# Reshaping a minibinder against a tRNA methyltransferase

The target is tRNA1(Val) (adenine(37)-N6)-methyltransferase from Chitinophagaceae.

Target sequence: MSNSYFRFKQFTVHQEKCAMKVSTDACIQGAWTDIPAGCDRVLDIGTGTGLLALMMAHKADVLVDALEIDEAACLQARENVAMSDRADKVRVLHVNARAYRGVTKYDLIITNPPFFNNSLLGETPQRNTARHTVTLSYTELFITIKENITDHGLVSILLPVDEFTRWQKLLDENNWQVIRKLNVHPSVGRSANRIVAMCSAGVGRQTITEELYIRKEGNVYTQEFCKLMSPHYLNI

Starting binder sequence: MLTDEEREVLRAMREFRREYRAEREENGDPRSPEQAEGDFQYDLLYFAYDNFPEELREIAYELVEYGFDEALEELEAEE

In silico complex, binder last:
Amino acid sequence: MSNSYFRFKQFTVHQEKCAMKVSTDACIQGAWTDIPAGCDRVLDIGTGTGLLALMMAHKADVLVDALEIDEAACLQARENVAMSDRADKVRVLHVNARAYRGVTKYDLIITNPPFFNNSLLGETPQRNTARHTVTLSYTELFITIKENITDHGLVSILLPVDEFTRWQKLLDENNWQVIRKLNVHPSVGRSANRIVAMCSAGVGRQTITEELYIRKEGNVYTQEFCKLMSPHYLNI
Amino acid sequence: MLTDEEREVLRAMREFRREYRAEREENGDPRSPEQAEGDFQYDLLYFAYDNFPEELREIAYELVEYGFDEALEELEAEE
Repeated sequence: MSNSYFRFKQFTVHQEKCAMKVSTDACIQGAWTDIPAGCDRVLDIGTGTGLLALMMAHKADVLVDALEIDEAACLQARENVAMSDRADKVRVLHVNARAYRGVTKYDLIITNPPFFNNSLLGETPQRNTARHTVTLSYTELFITIKENITDHGLVSILLPVDEFTRWQKLLDENNWQVIRKLNVHPSVGRSANRIVAMCSAGVGRQTITEELYIRKEGNVYTQEFCKLMSPHYLNI
Repeated sequence: MLTDEEREVLRAMREFRREYRAEREENGDPRSPEQAEGDFQYDLLYFAYDNFPEELREIAYELVEYGFDEALEELEAEE
């Protein structure tokens, strides 16, 4: 495979063992997600290559537990962590997130769930027989989040716009709310296709909405994208 | 041996890839090759979500993760 690694300012992510590779949107999520003051522990659900876990460990002095059910991806994430200068801060666990309960709870949970993939649920070998898995996947993800988050904890989630509508309905039904969201547009003049959201328990807070346009006329990066990503991307 | 559903999915995805690559070549692309390839993978999944009924989507998702290039080669050999 020609796309074997992605090099950042602070670390390198090898991805040969992962079915799904690093995306621009995941990098945006990592860059945009603020680690709350006083946060000691972060949980990354469905870590894949370890990208978000490594980004969190470089943004603040935190301990990160990173969950991955796919054995090959888990091995890849462990290699990436071992080669980084944050090996003592990130622990990759080969577990099914559905059943995961940490010894302690987390002040920040970050996830880029594969809404197309049942790997998070352990159903990979029989994907074509899995009816209704998308809806159940978000409910089960939410249950895992609730069982592992502190009372004041925050959740960072990246979703396609249409899937975000389903997520927001689930939050509303459970007296949770989106407190900040970033609408991600591929370019100026194009509608948002992804949302990164910070969520918490509770109701009554007004959501702060931000916009990010990746490219502008001439198909070059916007100043806002460059400002967000310059701490992370080598050549921007 | 490809099923009729697999052929339908592969033809649509092949056309999407062709258009995707043509746009990138015609308009330029600030992304590195690595970023562009990773983003294409996700854009192909979204194309499938937006353009196929549910049962064909599942075929498309498996092909993107586990065999798109091989299945496309098989389709082209049949044609």

Every structure and change in binding here is predicted, not measured.

## The central helix and its neighbors

The first variant puts glutamine in place of Tyr42, a residue of the binder's second, central helix that rests against target Met20 and Ser23. Benchmarked against the template (the best design so far, here the starting sequence), it ranks lower for predicted binding. Gln42 keeps Ser23 but loses Met20, and binder Pro30 leaves target Arg215. A slender amide probably covers the methionine less well than a ring does.

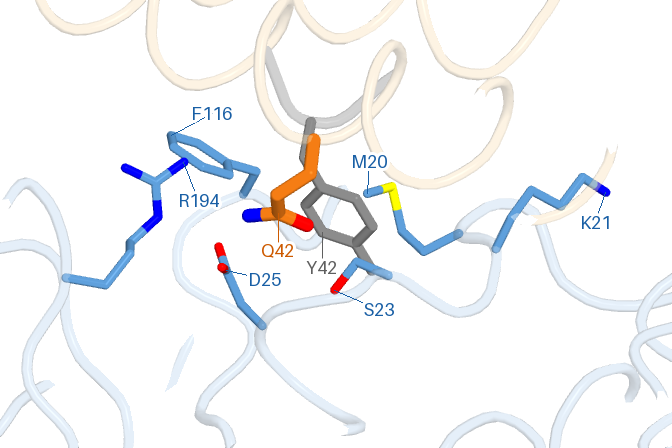
Glutamine in place of Tyr42 near target Met20 and Ser23, with the old side chain gray, the new one orange and target residues blue. Here and below, any dashes link polar atoms that lie close in one sampled model; a bond that most other predictions lack is treated as absent in the text.

Next comes leucine in place of Glu34, a central-helix residue that touches target Asn3 and shares a backbone hydrogen bond with it. Of the two, template and variant, neither is the clearly better predicted binder. Leu34 meets target Tyr5, but the binder shifts, drawing its Tyr46 and Tyr49 off target Phe115. The gain and losses may cancel.

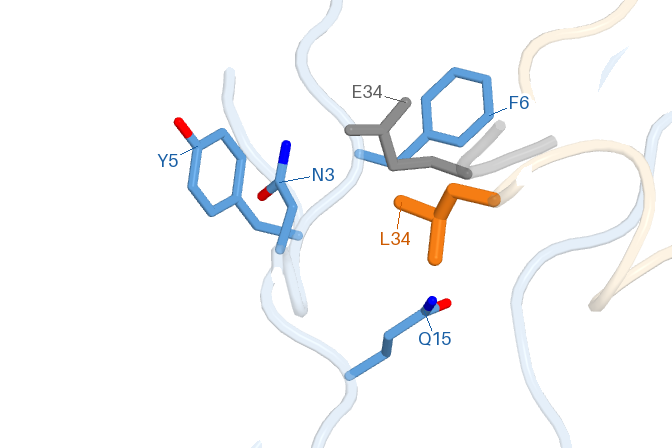
Leucine in place of Glu34, with target Asn3, Tyr5 and Phe6.

A combined variant has arginine in place of Glu34, alanine in place of both Tyr42 and Glu65, and tryptophan in place of Tyr46. Glu34 and Tyr42 make the contacts just described. Binder Tyr46 lies against target Phe115, Pro160 and Arg194, hydrogen-bonding to the last, while Glu65 on the third helix hydrogen-bonds to target Asn117. The predicted effect on affinity is detrimental. No reliable bound arrangement emerges, and no single substitution can be blamed.

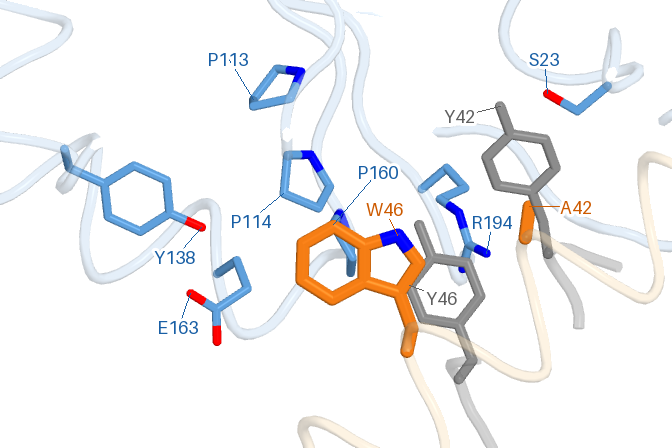
Tryptophan in place of Tyr46 and alanine in place of Tyr42, with target Ser23, Pro160 and Arg194.

Methionine in place of Glu65 changes only the partner of target Asn117. This substitution is expected to leave the complex about as strong as before. Met65 settles against target Ala19 and Met20, and the binder moves, pairing its Glu23 with target Arg190. However, binder Leu45 loses target Met20, and binder Tyr46 and Tyr49 lose target Phe115, which plausibly offsets the gains.

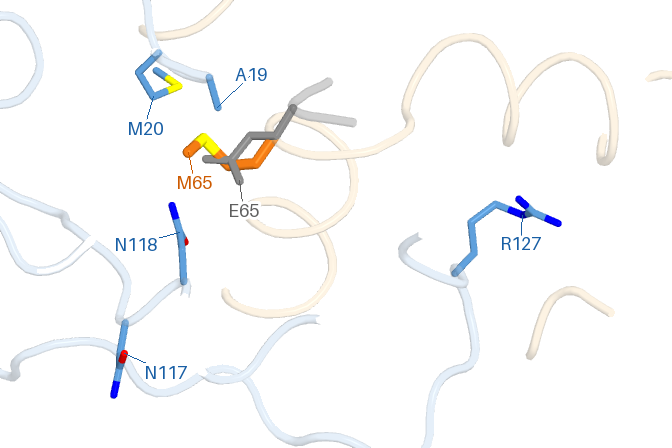
Methionine in place of Glu65, with target Ala19, Met20 and Asn117.

## The rim and middle of the interface

Glycine in place of Asn27 alters the end of the first helix, which grazes target Gly218 and Asn219. The predicted outcome for engagement of the target is essentially no change. Gly27 keeps the same faint contacts, suggesting that the asparagine side chain contributes little.

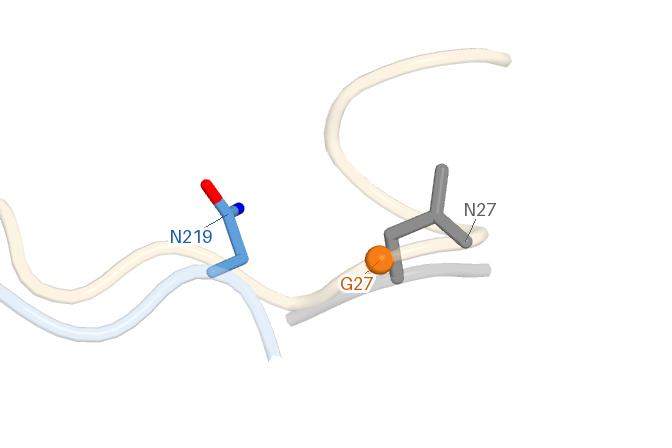
Glycine in place of Asn27, beside target Asn219.

Leucine in place of Phe40 changes a central-helix residue with no lasting contact to the target. Per the model, binding moves upward relative to the template. Leu40 makes no lasting contact either, so the contacts do not explain the gain, though a better fit within the binder is possible. This variant becomes the template.

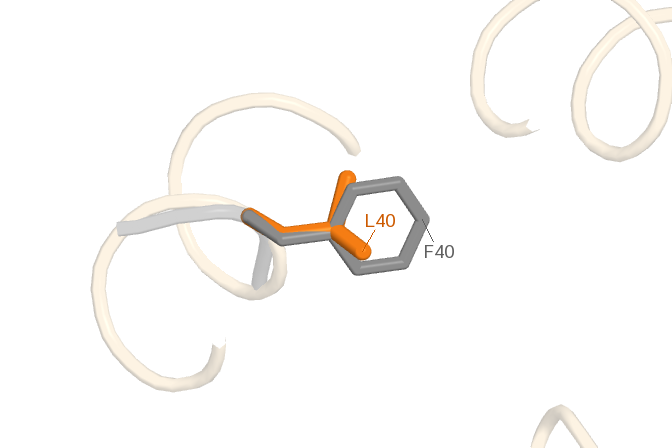
Leucine in place of Phe40, with no target residue near enough to draw.

The next variant has lysine in place of Asp39, tryptophan in place of Gln41, leucine in place of Tyr61 and aspartate in place of Glu65. In the new template, Asp39 hydrogen-bonds to the side chain and backbone of target Thr24, and Gln41 to the backbone of target Ala19 and Lys21. Binder Tyr61 leans on target Phe116, and Glu65 now forms a salt bridge with target Arg131.

Against the template, this variant ranks far lower for predicted binding, and it cannot be placed with confidence. Hydrogen bonds to backbone need precise geometry, so losing those of Asp39 and Gln41 is a plausible cause, although neither is tested alone.

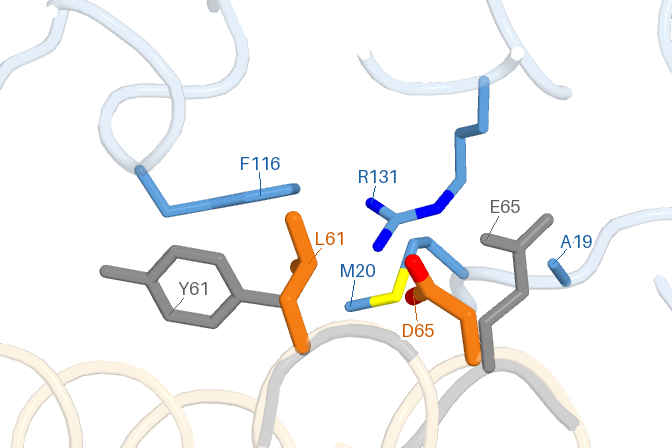
Aspartate in place of Glu65 and leucine in place of Tyr61, laid onto the template's pose near target Met20, Phe116 and Arg131.

Glutamine in place of Tyr42 returns on this template, where the tyrosine touches target Met20 and Ser23 and also hydrogen-bonds to the backbone of target Lys21. Of the two designs, the better predicted binder is the template. Gln42 only skims Met20 and Ser23, and binder Glu34 loses its backbone bond with target Asn3. Again, glutamine seems to fill this space less well.

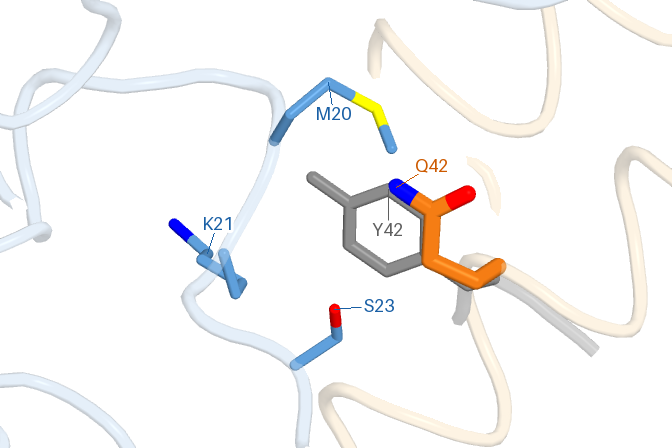
Glutamine in place of Tyr42, with target Met20, Lys21 and Ser23.

## The loops and the second and third helices

Valine in place of Tyr61 shrinks the third-helix residue that leans on target Phe116. Little or no effect on affinity is expected. The binder repositions: Val61 meets target Phe115, Val64 reaches target Met20 and Tyr46 hydrogen-bonds to target Asp25. Meanwhile, binder Glu34 rearranges its bond with target Asn3, and Tyr49 loses its bond to target Glu163. The exchange appears roughly even.

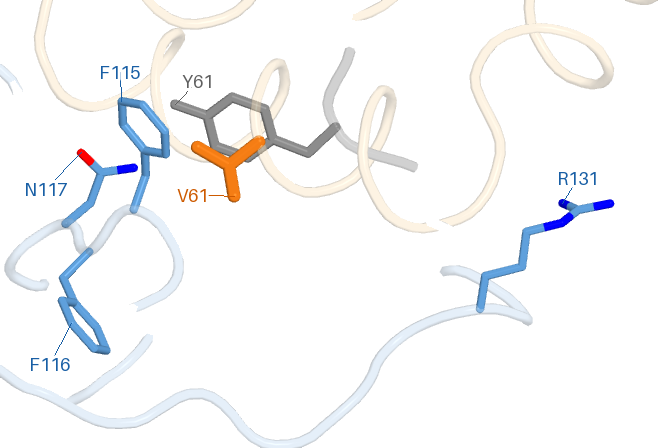
Valine in place of Tyr61, with target Phe115 and Phe116.

Alanine in place of Pro30 alters the loop before the central helix, where proline nestles among target Arg215, Asn219, Val220 and Tyr221. This substitution is expected to weaken the complex. Ala30 retains only Val220 and Tyr221, and binder Glu34 loses its backbone bond with target Asn3. Proline's ring probably supplies both contact surface and a restrained loop shape.

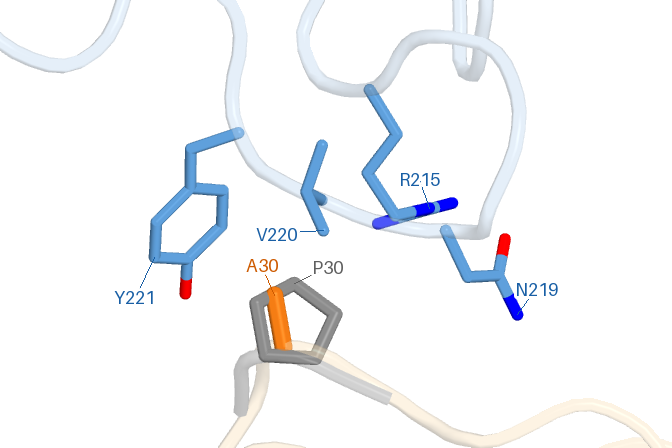
Alanine in place of Pro30, with target Arg215, Asn219, Val220 and Tyr221.

Another variant has tyrosine in place of Asp39, glutamate in place of Asp43, isoleucine in place of Glu58 and glutamine in place of Glu62. Asp39 bonds to target Thr24, and Asp43 forms a salt bridge with target Arg194. On the third helix, Glu58 brushes target Gln126 and His132, and Glu62 brushes target Arg131.

The predicted outcome for engagement is a large loss, with no dependable structure to inspect. The aspartates are the likelier source, since longer side chains could disrupt their close polar contacts, but the effects cannot be separated.

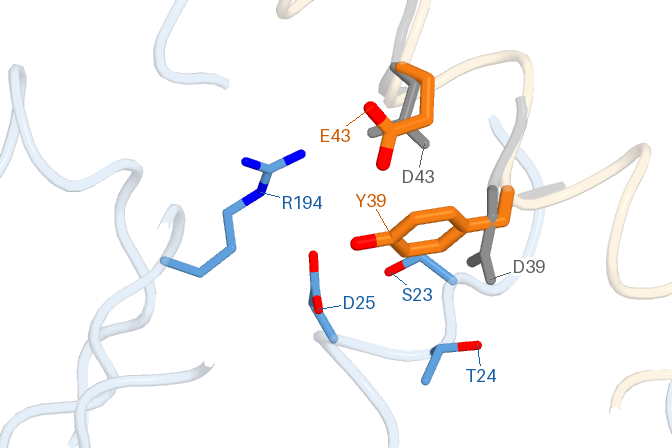
Tyrosine in place of Asp39 and glutamate in place of Asp43, laid onto the template's pose near target Thr24 and Arg194.

Leucine in place of Tyr66 changes a loop residue just past the third helix that has no regular partner on the target. In the model, binding moves neither clearly up nor down. Leu66 finds no partner either, which may explain the tolerance, although the backbone bond between binder Glu34 and target Asn3 disappears.

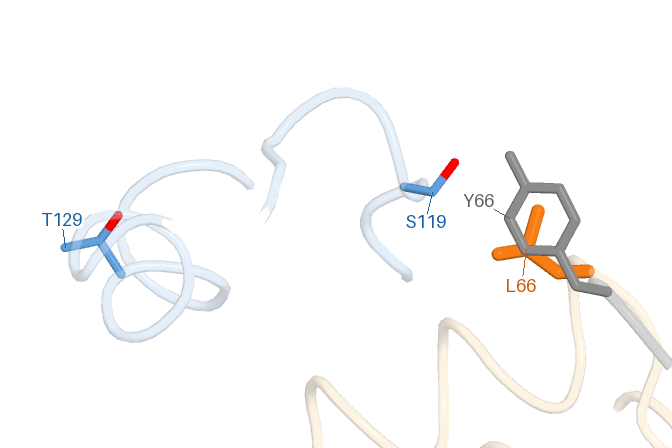
Leucine in place of Tyr66, with target Ser119 and Thr129.

Threonine in place of Pro30 revisits the contact with target Arg215, Asn219, Val220 and Tyr221. Benchmarked against the template, the variant ranks far lower for predicted binding, and its placement is uncertain. Like alanine, threonine lacks proline's backbone restraint, and its polar, branched side chain may suit this niche even less.

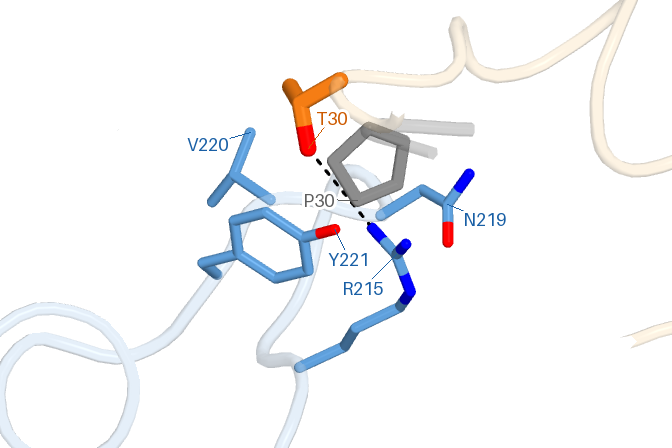
Threonine in place of Pro30, with target Arg215, Asn219, Val220 and Tyr221.

## The charged patches and adjoining nonpolar surface

Asparagine in place of Glu62 removes a charge that only lightly touches target Arg131. Between template and variant, the prediction favors neither. Asn62 lies against target Arg127 instead, apparently trading one minor contact for another.

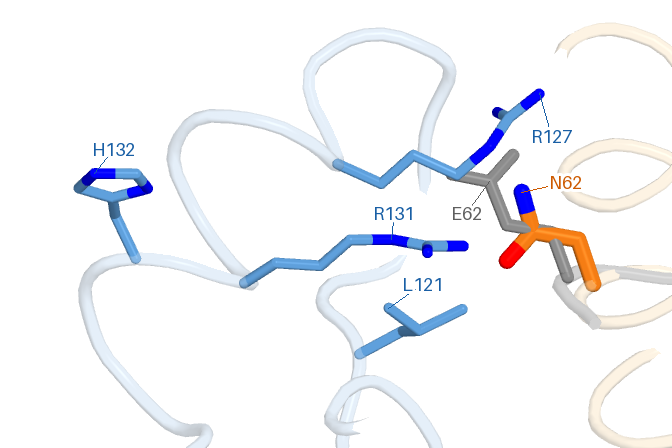
Asparagine in place of Glu62, with target Arg127 and Arg131.

Glutamine in place of Asp43 changes the central helix's salt-bridge partner for target Arg194. The computed effect on affinity is severely detrimental, and no trustworthy bound structure results. Glutamine is neutral and longer, so it likely forfeits both the attraction and the spacing that aspartate provides.

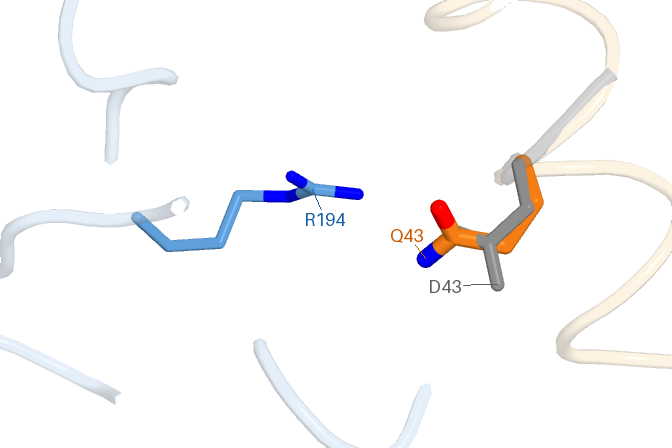
Glutamine in place of Asp43, laid onto the template's pose beside target Arg194.

The next variant carries isoleucine in place of both Arg24 and Ala36, glutamine in place of Tyr42 and lysine in place of Tyr49. Binder Arg24, on the first helix, and Ala36, on the second, have no consistent target contact. Tyr42 engages target Met20, Lys21 and Ser23, while Tyr49 touches target Phe115 and hydrogen-bonds to target Glu163. Together, these substitutions are expected to strengthen the complex, and all four enter the template.

Lys49 keeps the Phe115 contact and forms salt bridges with target Asp162 and Glu163, despite sitting near target Arg166. Binder Glu58 also pairs with target Arg131. The isoleucines make no lasting contact, and Gln42 only grazes the target. Lysine seems well suited to an aromatic ring flanked by acids, offering a hydrocarbon stem and a positive tip, but no variant isolates its contribution. Gln42, unfavorable alone, may simply be carried along.

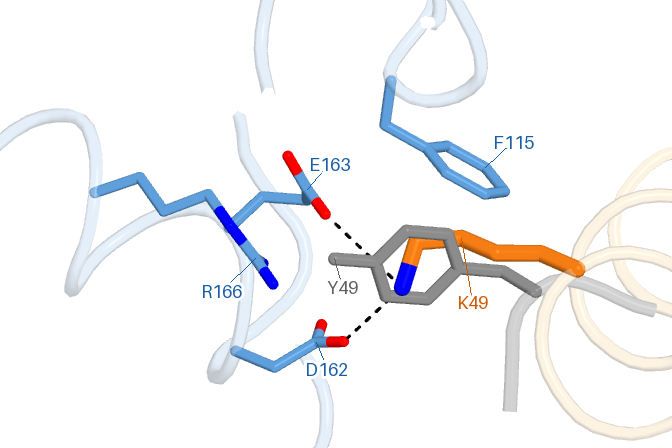
Lysine in place of Tyr49, with target Phe115, Asp162, Glu163 and Arg166.

A further combination puts lysine in place of Arg31, arginine in place of Glu34, serine in place of Lys49 and methionine in place of Glu62. The binder's loop residue Arg31 lies near the like-charged target Arg215, and Lys49 holds the target's acidic pair. Glu34 now skims target Asn3 and Phe6, and Glu62 skims target Arg131. For engagement of the target, the modelled outcome is a large loss.

In a shifted pose, Lys31 touches target Arg215, Arg34 engages target Tyr5 and Phe6, Ser49 meets target Pro160, and Met62 reaches target Phe116 and Arg127. New salt bridges form elsewhere, but those of binder Lys49 and Asp43 vanish, and Pro30 loses part of its niche. The added contacts apparently cannot replace these anchors.

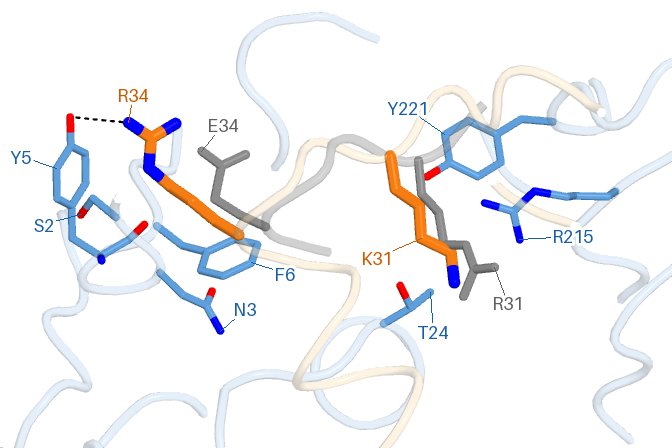
Arginine in place of Glu34 and lysine in place of Arg31, with target Tyr5, Phe6 and Arg215.

Leucine in place of Glu65 replaces a residue that now touches target Met20 and forms a salt bridge with target Arg131. Per the model, binding moves upward, and the substitution is kept. Leu65 fits against target Ala19, Met20 and Phe116. Binder Gln41 trades its packing against target Met20 for Lys21, and Tyr66 reaches target Arg131 as Glu58 loses its bridge there.

Covering this nonpolar patch probably outweighs the lost charge pairs. Methionine reaches part of the same patch without benefit, but it does so on an earlier template, missing target Phe116 and displacing other contacts.

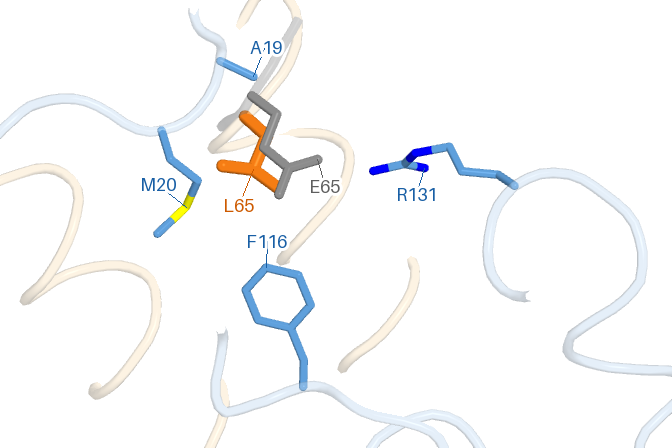
Leucine in place of Glu65, with target Ala19, Met20, Phe116 and Arg131.

## The interface as a whole

This last variant is the best overall and is predicted to bind far better than the starting design. It carries Ile24, Ile36, Leu40, Gln42, Lys49 and Leu65.

Final binder sequence: MLTDEEREVLRAMREFRREYRAEIEENGDPRSPEQIEGDLQQDLLYFAKDNFPEELREIAYELVLYGFDEALEELEAEE

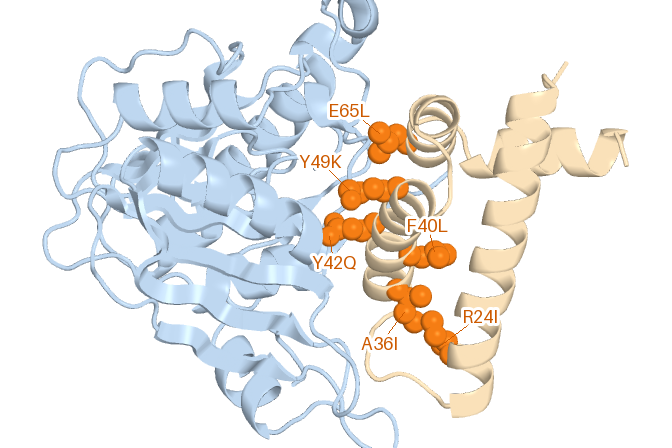
The final complex, with the target pale blue, the binder pale orange and side chains that differ from the start as orange spheres.

The predictions favor a binder with proline at position 30, against target Arg215 and Asn219 through Tyr221, and aspartate at 43, facing target Arg194. Single substitutions give the clearest support for these anchors. They also favor leucine at 65, on target Ala19, Met20 and Phe116, and leucine at 40, for reasons the contacts do not reveal.

Combined substitutions suggest, less directly, lysine at 49 for target Asp162 and Glu163, aspartate at 39 for target Thr24, and glutamine at 41 for the nearby target backbone. Binder Leu45, Tyr46 and Tyr61 supply nonpolar surface around target Phe115 and Phe116, with valine tolerated at 61. At position 42, tyrosine is favored over glutamine when compared alone, even though the final design has glutamine.

Binder positions 27, 34, 62 and 66 tolerate the single substitutions tried. The predictions argue against replacing the loop proline, neutralizing Asp43, or gaining peripheral contacts at the price of pulling the binder off its anchors.